The starting design is an 80-residue minibinder that sits against a largely loop-built surface of alkylmercury lyase from Streptomycetaceae. All structures and effects on binding described here are computed, not measured, and may be mistaken.

Target sequence: MEIELWVVPDCPNQQLAEEQLRQALDDAGLPTTGFTTRVIADETEAERSGFTGSPTILINGHDPFAEPDATPSLTCRLYRTPDGLARAPDADLLRHALEDARRS

Starting binder sequence: SFEEEVEKIFLENDKATIERKKGYVYAQLDIKVTDEELEKKKENKIRLYKDKVKERLGIDAKIQVSLTPKGYLIVIVKRQ

A model of the two together, with the target as the first chain:
Amino acid sequence: MEIELWVVPDCPNQQLAEEQLRQALDDAGLPTTGFTTRVIADETEAERSGFTGSPTILINGHDPFAEPDATPSLTCRLYRTPDGLARAPDADLLRHALEDARRS
Amino acid sequence: SFEEEVEKIFLENDKATIERKKGYVYAQLDIKVTDEELEKKKENKIRLYKDKVKERLGIDAKIQVSLTPKGYLIVIVKRQ
Repeated sequence: MEIELWVVPDCPNQQLAEEQLRQALDDAGLPTTGFTTRVIADETEAERSGFTGSPTILINGHDPFAEPDATPSLTCRLYRTPDGLARAPDADLLRHALEDARRS
Repeated sequence: SFEEEVEKIFLENDKATIERKKGYVYAQLDIKVTDEELEKKKENKIRLYKDKVKERLGIDAKIQVSLTPKGYLIVIVKRQ
């Protein structure tokens, strides 16, 4: 299983995303699984890679929260969570995505 | 053009910095949002710009909302 965190430079939400991802990994029974971090610093790279905003979490190259037809950009994404809109993915929803990816 | 008309809509309704792109318009609004305001502000801006674009152009536009790293609202208007 390959996990990546993609962020813009100096993303104010990177630590929150890392915390949510670590919590999700622990809860999914993957306490020793790590992730790599990639910085997306220009619009051409965002367009070419399909980066739709910071932070983005990829599980085996797939964004489990991808929105259809989202415009690639160097912006901070908004995530729907059970508690409303947030600036990083919900840890419990991430756990489900990790469990789904283990079955592939 | 679609982009020119949308730019006019932004300038009529918000204090904004606007970039016309190929197929969409990107606007940074002079509105910094707190976490408490985020859902309401997003909902209000989506409704506003969908209505304004429909009124002026007869188009059901797709409205995408995000933030700058400093917390200012970004609104993207795209032809569906």

Binder strand 4 runs along a target loop, pairing backbones at target C76. Binder helix 2 covers target L78 and L85 and forms salt bridges with target R80 and R87, while strand 1 lies near target E43. Each mutant is made from and compared with the reference, the best design so far, which is initially the starting design.

Y24S shortens a strand 2 tyrosine that rests against target T71. The mutant is predicted to bind much worse. It cannot be placed reliably on the target, so the ring's role in seating the binder is only an inference.

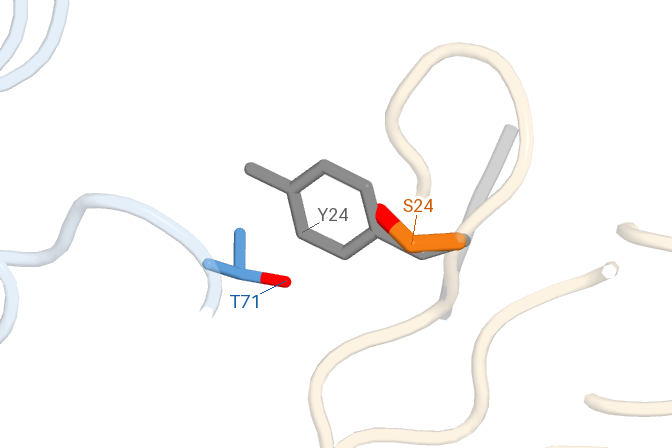
Y24S beside target T71, with the old side chain in gray, the new one in orange and target residues in blue. Only one of the repeated predictions is pictured each time, with dashes for its possible hydrogen bonds; only those that persist from model to model count as bonds in the text.

G71D adds a side chain on strand 5, where glycine only grazes target R87. The replacement is computed to be strongly favorable, and this mutant becomes the reference. The aspartate forms a salt bridge with target R87, and binder I76 gains contact with target T71. Charge pairing is the likely source of the gain.

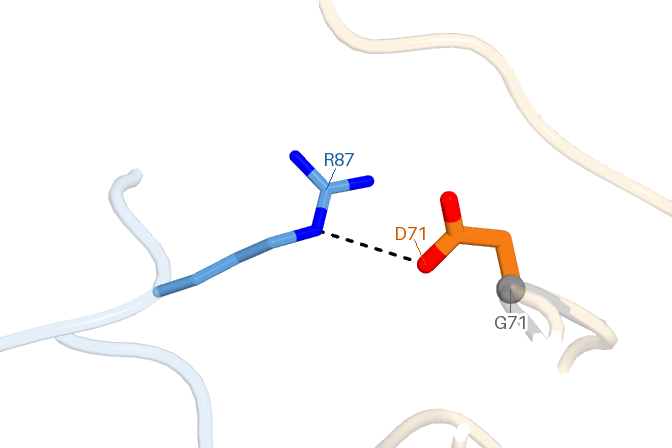
G71D beside target R87.

E39H/D71Y changes two acids: binder E39 pairs with target R80 and touches target L85, while binder D71 pairs with target R87. Together the replacements are expected to reduce affinity sharply. No dependable pose emerges. Losing both arginine partners is a plausible cause, but the two effects cannot be separated.

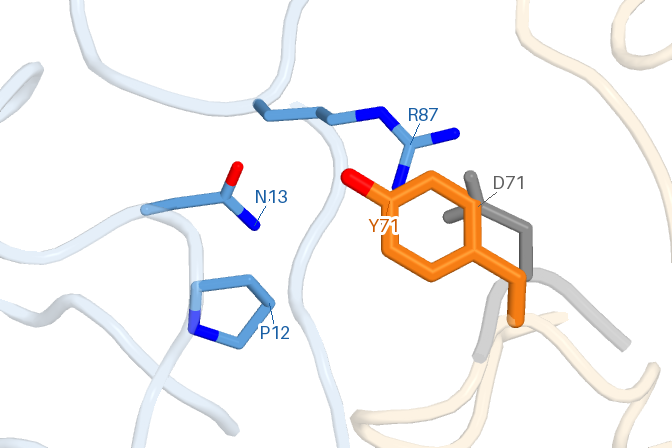
D71Y with target P12, N13 and R87.

L67S alters the strand 4 leucine that pairs backbones with target C76 and leans on target L78. It is predicted to be very harmful, and the binder's placement becomes uncertain. Serine is probably too small and polar to supply the packing that supports this pairing.

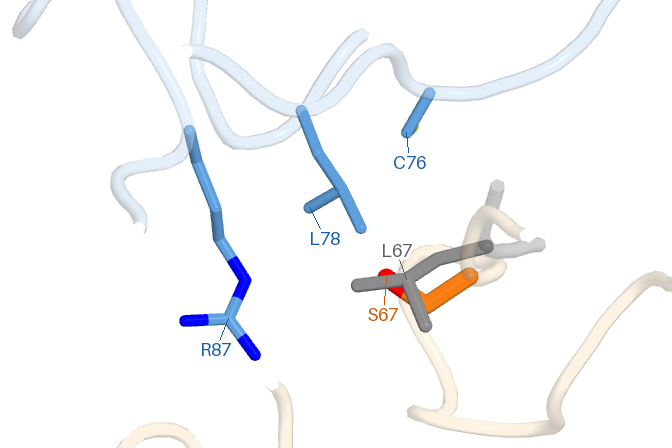
L67S, laid onto the earlier design's pose, with target C76, L78 and R87.

Y26K puts lysine on strand 2 in place of a tyrosine lying against target T75. This mutant is predicted to bind better and takes over as the reference. The lysine forms a salt bridge with target E43 and hydrogen bonds to target S73 and the L74 backbone. Binder K21 switches from target E43 to E47, which binder Y24 also reaches. The extra positive charge seems to let the binder engage both acids.

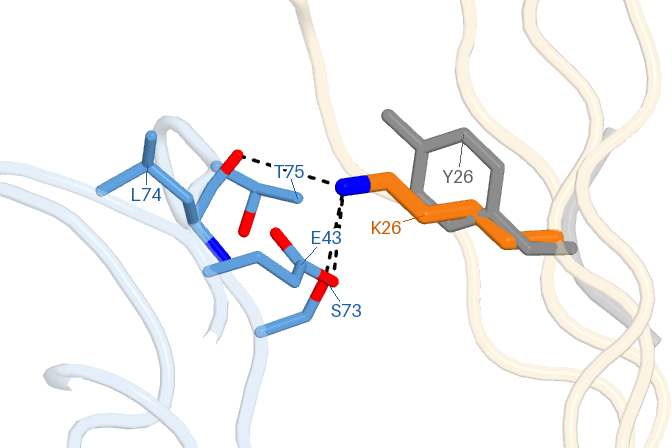
Y26K with target E43, S73, L74 and T75.

Q64Y replaces a strand 4 glutamine that contacts target A70 and T71 and hydrogen bonds to the latter's backbone. The change is computed to be highly unfavorable. Tyrosine bonds instead to the backbone of target D69 and A70, while the binder loses its links to target E47 and S73. The bulky ring may shift how the sheet meets the loop.

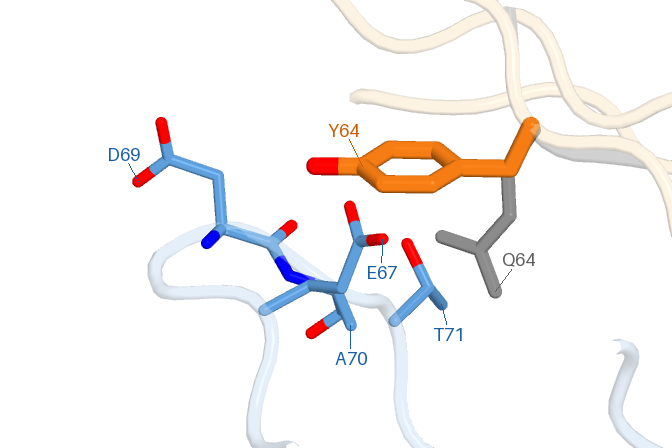
Q64Y with target E67, D69, A70 and T71.

D71N swaps the aspartate paired with target R87 for its neutral amide. This is expected to reduce affinity. Asparagine still hydrogen bonds to the arginine, but the salt bridge is gone and binder P69 loses contact with target P12. Since the two side chains are similar in shape, the charge itself probably matters.

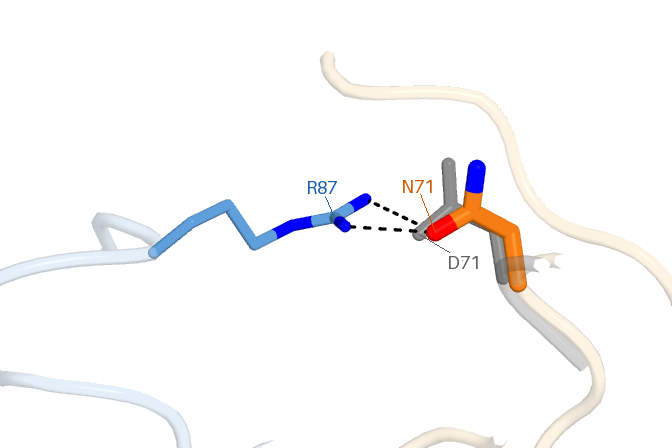
D71N beside target R87.

L67V puts a shorter, beta-branched residue where leucine meets target C76 and L78. The mutant is predicted to bind far worse. Valine keeps the backbone bond but rests on target C76 and no longer reaches L78, suggesting that backbone pairing alone is not enough.

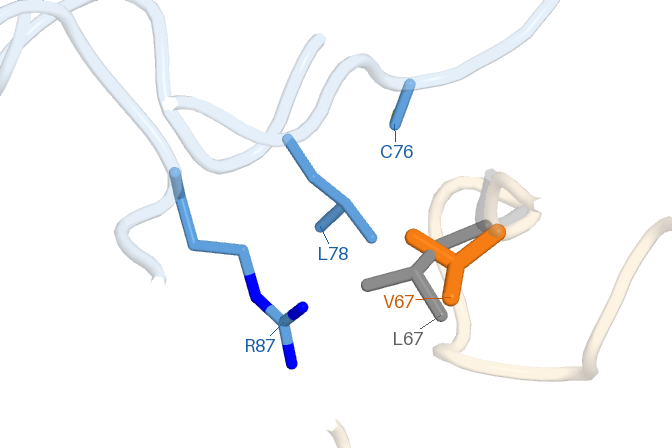
L67V with target C76, L78 and R87.

S66R/I74V changes residues on strands 4 and 5 that both touch target T75. The pair is predicted to be helpful, and both replacements enter the reference. Arginine hydrogen bonds to target T75 and the backbone of T52 and T71, and lies along target T75 and R77, whereas valine hardly reaches T75. Binder Q64 adds a bond to target T71, and binder K26 loses its bond to target L74. The arginine's reach may explain the gain, though this mutant does not isolate it.

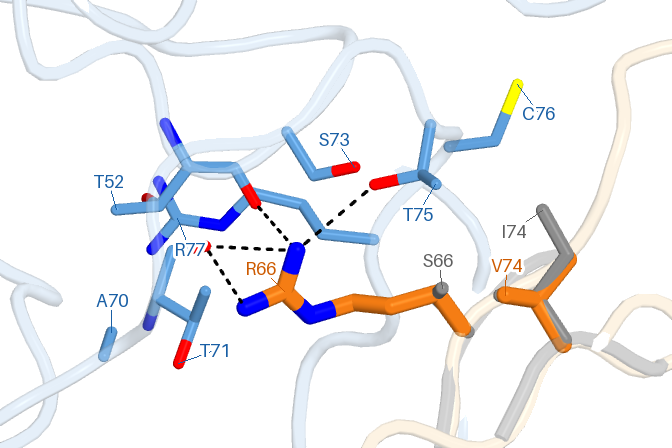
S66R/I74V with target T52, T71, T75 and R77.

K26F exchanges the lysine bonded to target E43 and S73 for an aromatic ring. The replacement is computed to be unfavorable. Phenylalanine settles on target T75, and binder K21 moves back from target E47 to E43. Leaving one acid without a lysine partner is the likely cost.

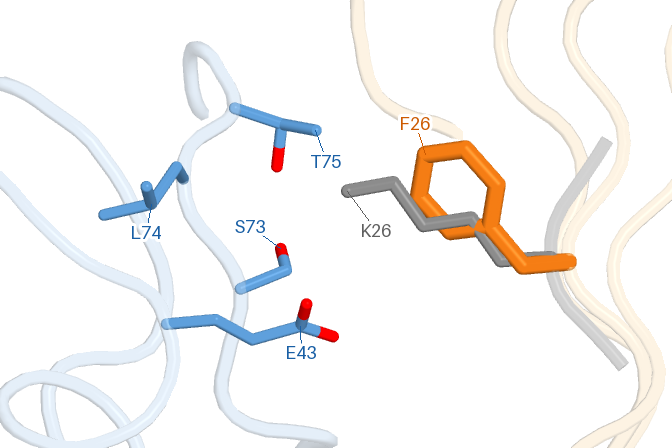
K26F with target E43, S73, L74 and T75.

V65L/P69L alters a strand 4 valine at the fringe of target L78 and a loop proline nestled against target P12 and C76. This mutant is predicted to bind worse. Binder L65 remains peripheral, binder L69 keeps only the P12 contact, and the salt bridge to target E47 is lost. Proline's fit or rigidity may matter, but either replacement could be responsible.

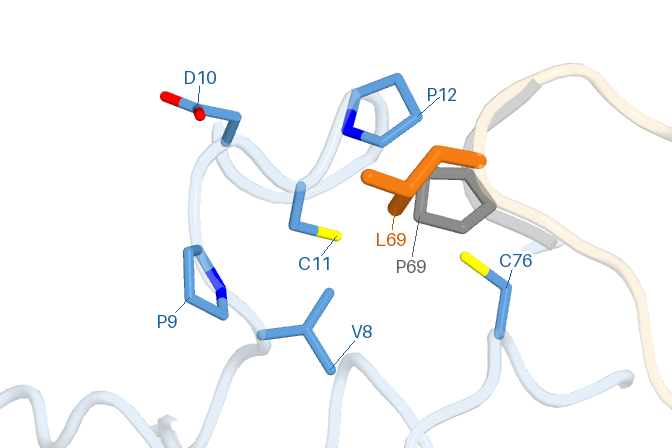
P69L with target V8 through P12 and C76.

K78Y replaces a strand 5 lysine that hydrogen bonds to the backbone of target D69. It is expected to reduce affinity greatly. Tyrosine bonds to and rests on target T71, and binder Q64 and R66 pick up target E67. However, bonds to target E47, S73 and the T71 backbone disappear, so the ring appears to disturb the wider polar network.

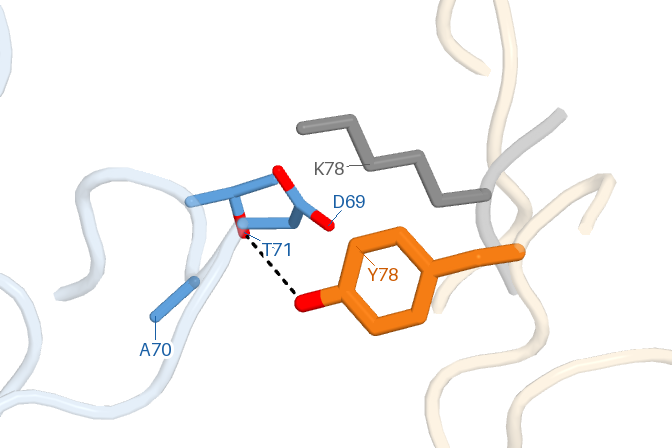
K78Y with target D69, A70 and T71.

K21H/L67I changes the strand 1 lysine paired with target E47 and the leucine at target C76 and L78. The combination is predicted to be harmful. Histidine scarcely contacts target E47, while isoleucine keeps the backbone bond and touches target C76, L78 and R87. The missing salt bridge is a plausible cause, although branching at binder position 67 may contribute.

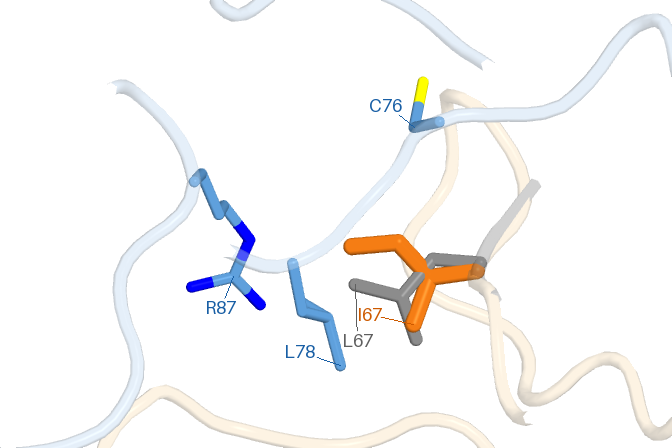
L67I with target C76, L78 and R87.

R66G removes the side chain that spans target T52, T71, T75 and R77. The mutant is predicted to bind worse. Glycine makes only a glancing contact with target C76, and binder Q64 trades a hydrogen bond to target T71 for packing. Because binder V74 is unchanged, this supports a contribution from the arginine, though glycine may also loosen the strand.

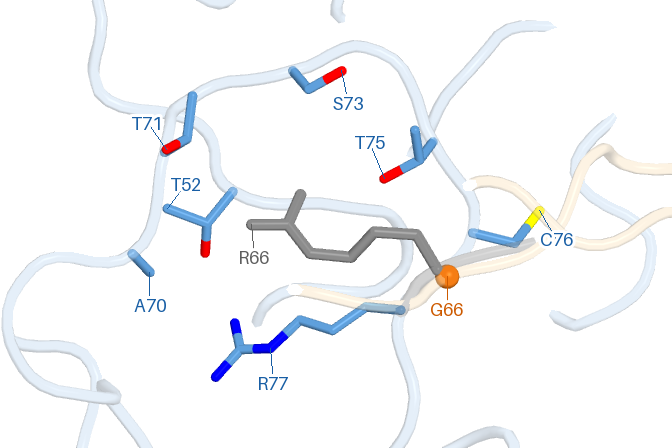
R66G with target T52, T71, T75, C76 and R77.

L38M places methionine on helix 2, where leucine covers target L78 and L85. The replacement is predicted to be harmless but offers no clear gain, so the reference keeps leucine. Methionine retains only the target L78 contact, which suggests some latitude for a hydrophobic residue here.

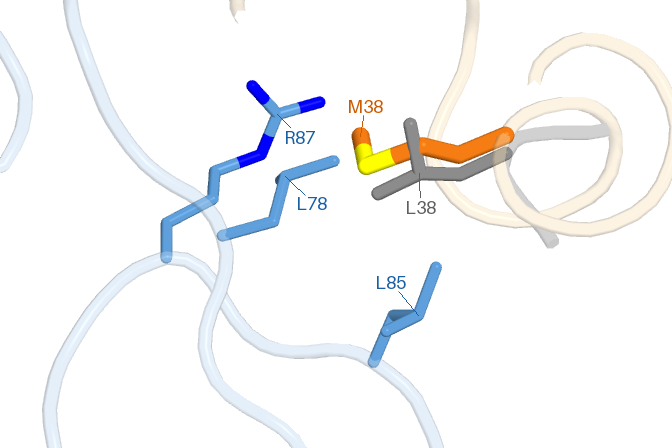
L38M with target L78, L85 and R87.

K26Y restores the starting tyrosine in place of the lysine that engages target E43 and S73. In this background it is computed to be strongly unfavorable. The ring lies on target T75, binder K21 leaves target E47 for E43, and binder R66 comes off target R77. Lost charge pairing again seems likely, but the contacts do not explain why tyrosine costs more than phenylalanine.

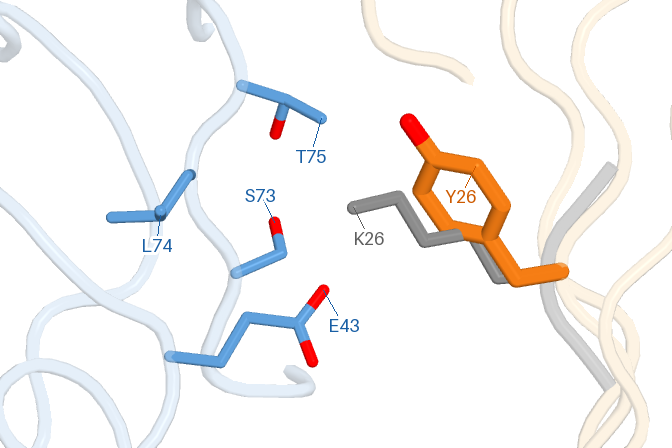
K26Y with target E43, S73, L74 and T75.

P69I replaces the loop proline that touches target P12 and C76. Affinity is expected to stay about the same, and the reference is unchanged. Isoleucine preserves both contacts, so filling this space may matter more than proline's rigidity.

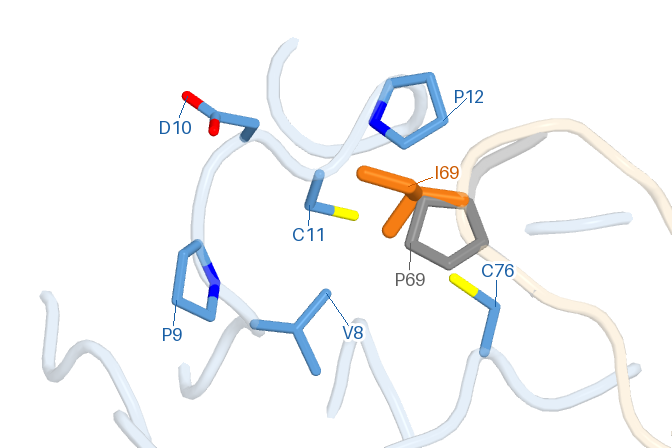
P69I with target V8 through P12 and C76.

The best design overall carries Y26K/S66R/G71D/I74V. It has a confidently modelled interface and is predicted to bind much better than the starting design.

Final binder sequence: SFEEEVEKIFLENDKATIERKKGYVKAQLDIKVTDEELEKKKENKIRLYKDKVKERLGIDAKIQVRLTPKDYLVVIVKRQ

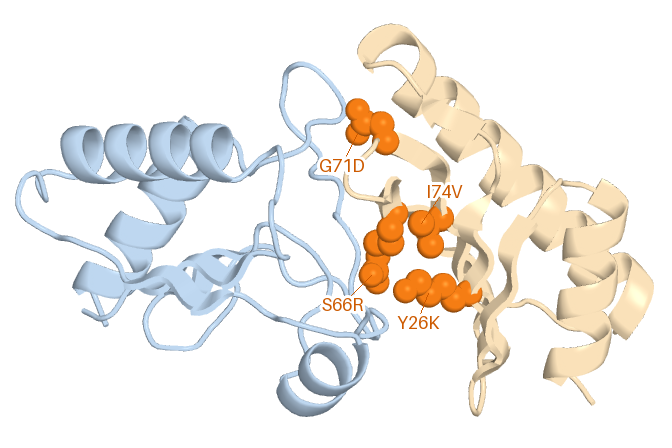
The final complex, with the target in pale blue, the binder in pale orange and the side chains of Y26K/S66R/G71D/I74V as orange spheres.

The predictions favor a binder that complements both charged regions of this target. Lysines at binder positions 21 and 26 meet target E47 and E43, while acids at binder positions 35, 39 and 71 meet target R87 and R80. Along the target loop, they favor long polar side chains that can bond to exposed backbone, namely binder Q64, R66 and K78, with the ring of binder Y24 against target T71. Leucine is preferred at binder position 67, where it combines backbone pairing to target C76 with packing against target L78. Binder positions 38 and 69 are more forgiving, accepting methionine and isoleucine respectively.

The predictions argue against neutralizing the paired charges, shrinking the side chains at binder positions 24, 66 or 67, and placing aromatic rings at binder positions 26, 64 or 78, even when those rings make new contacts of their own.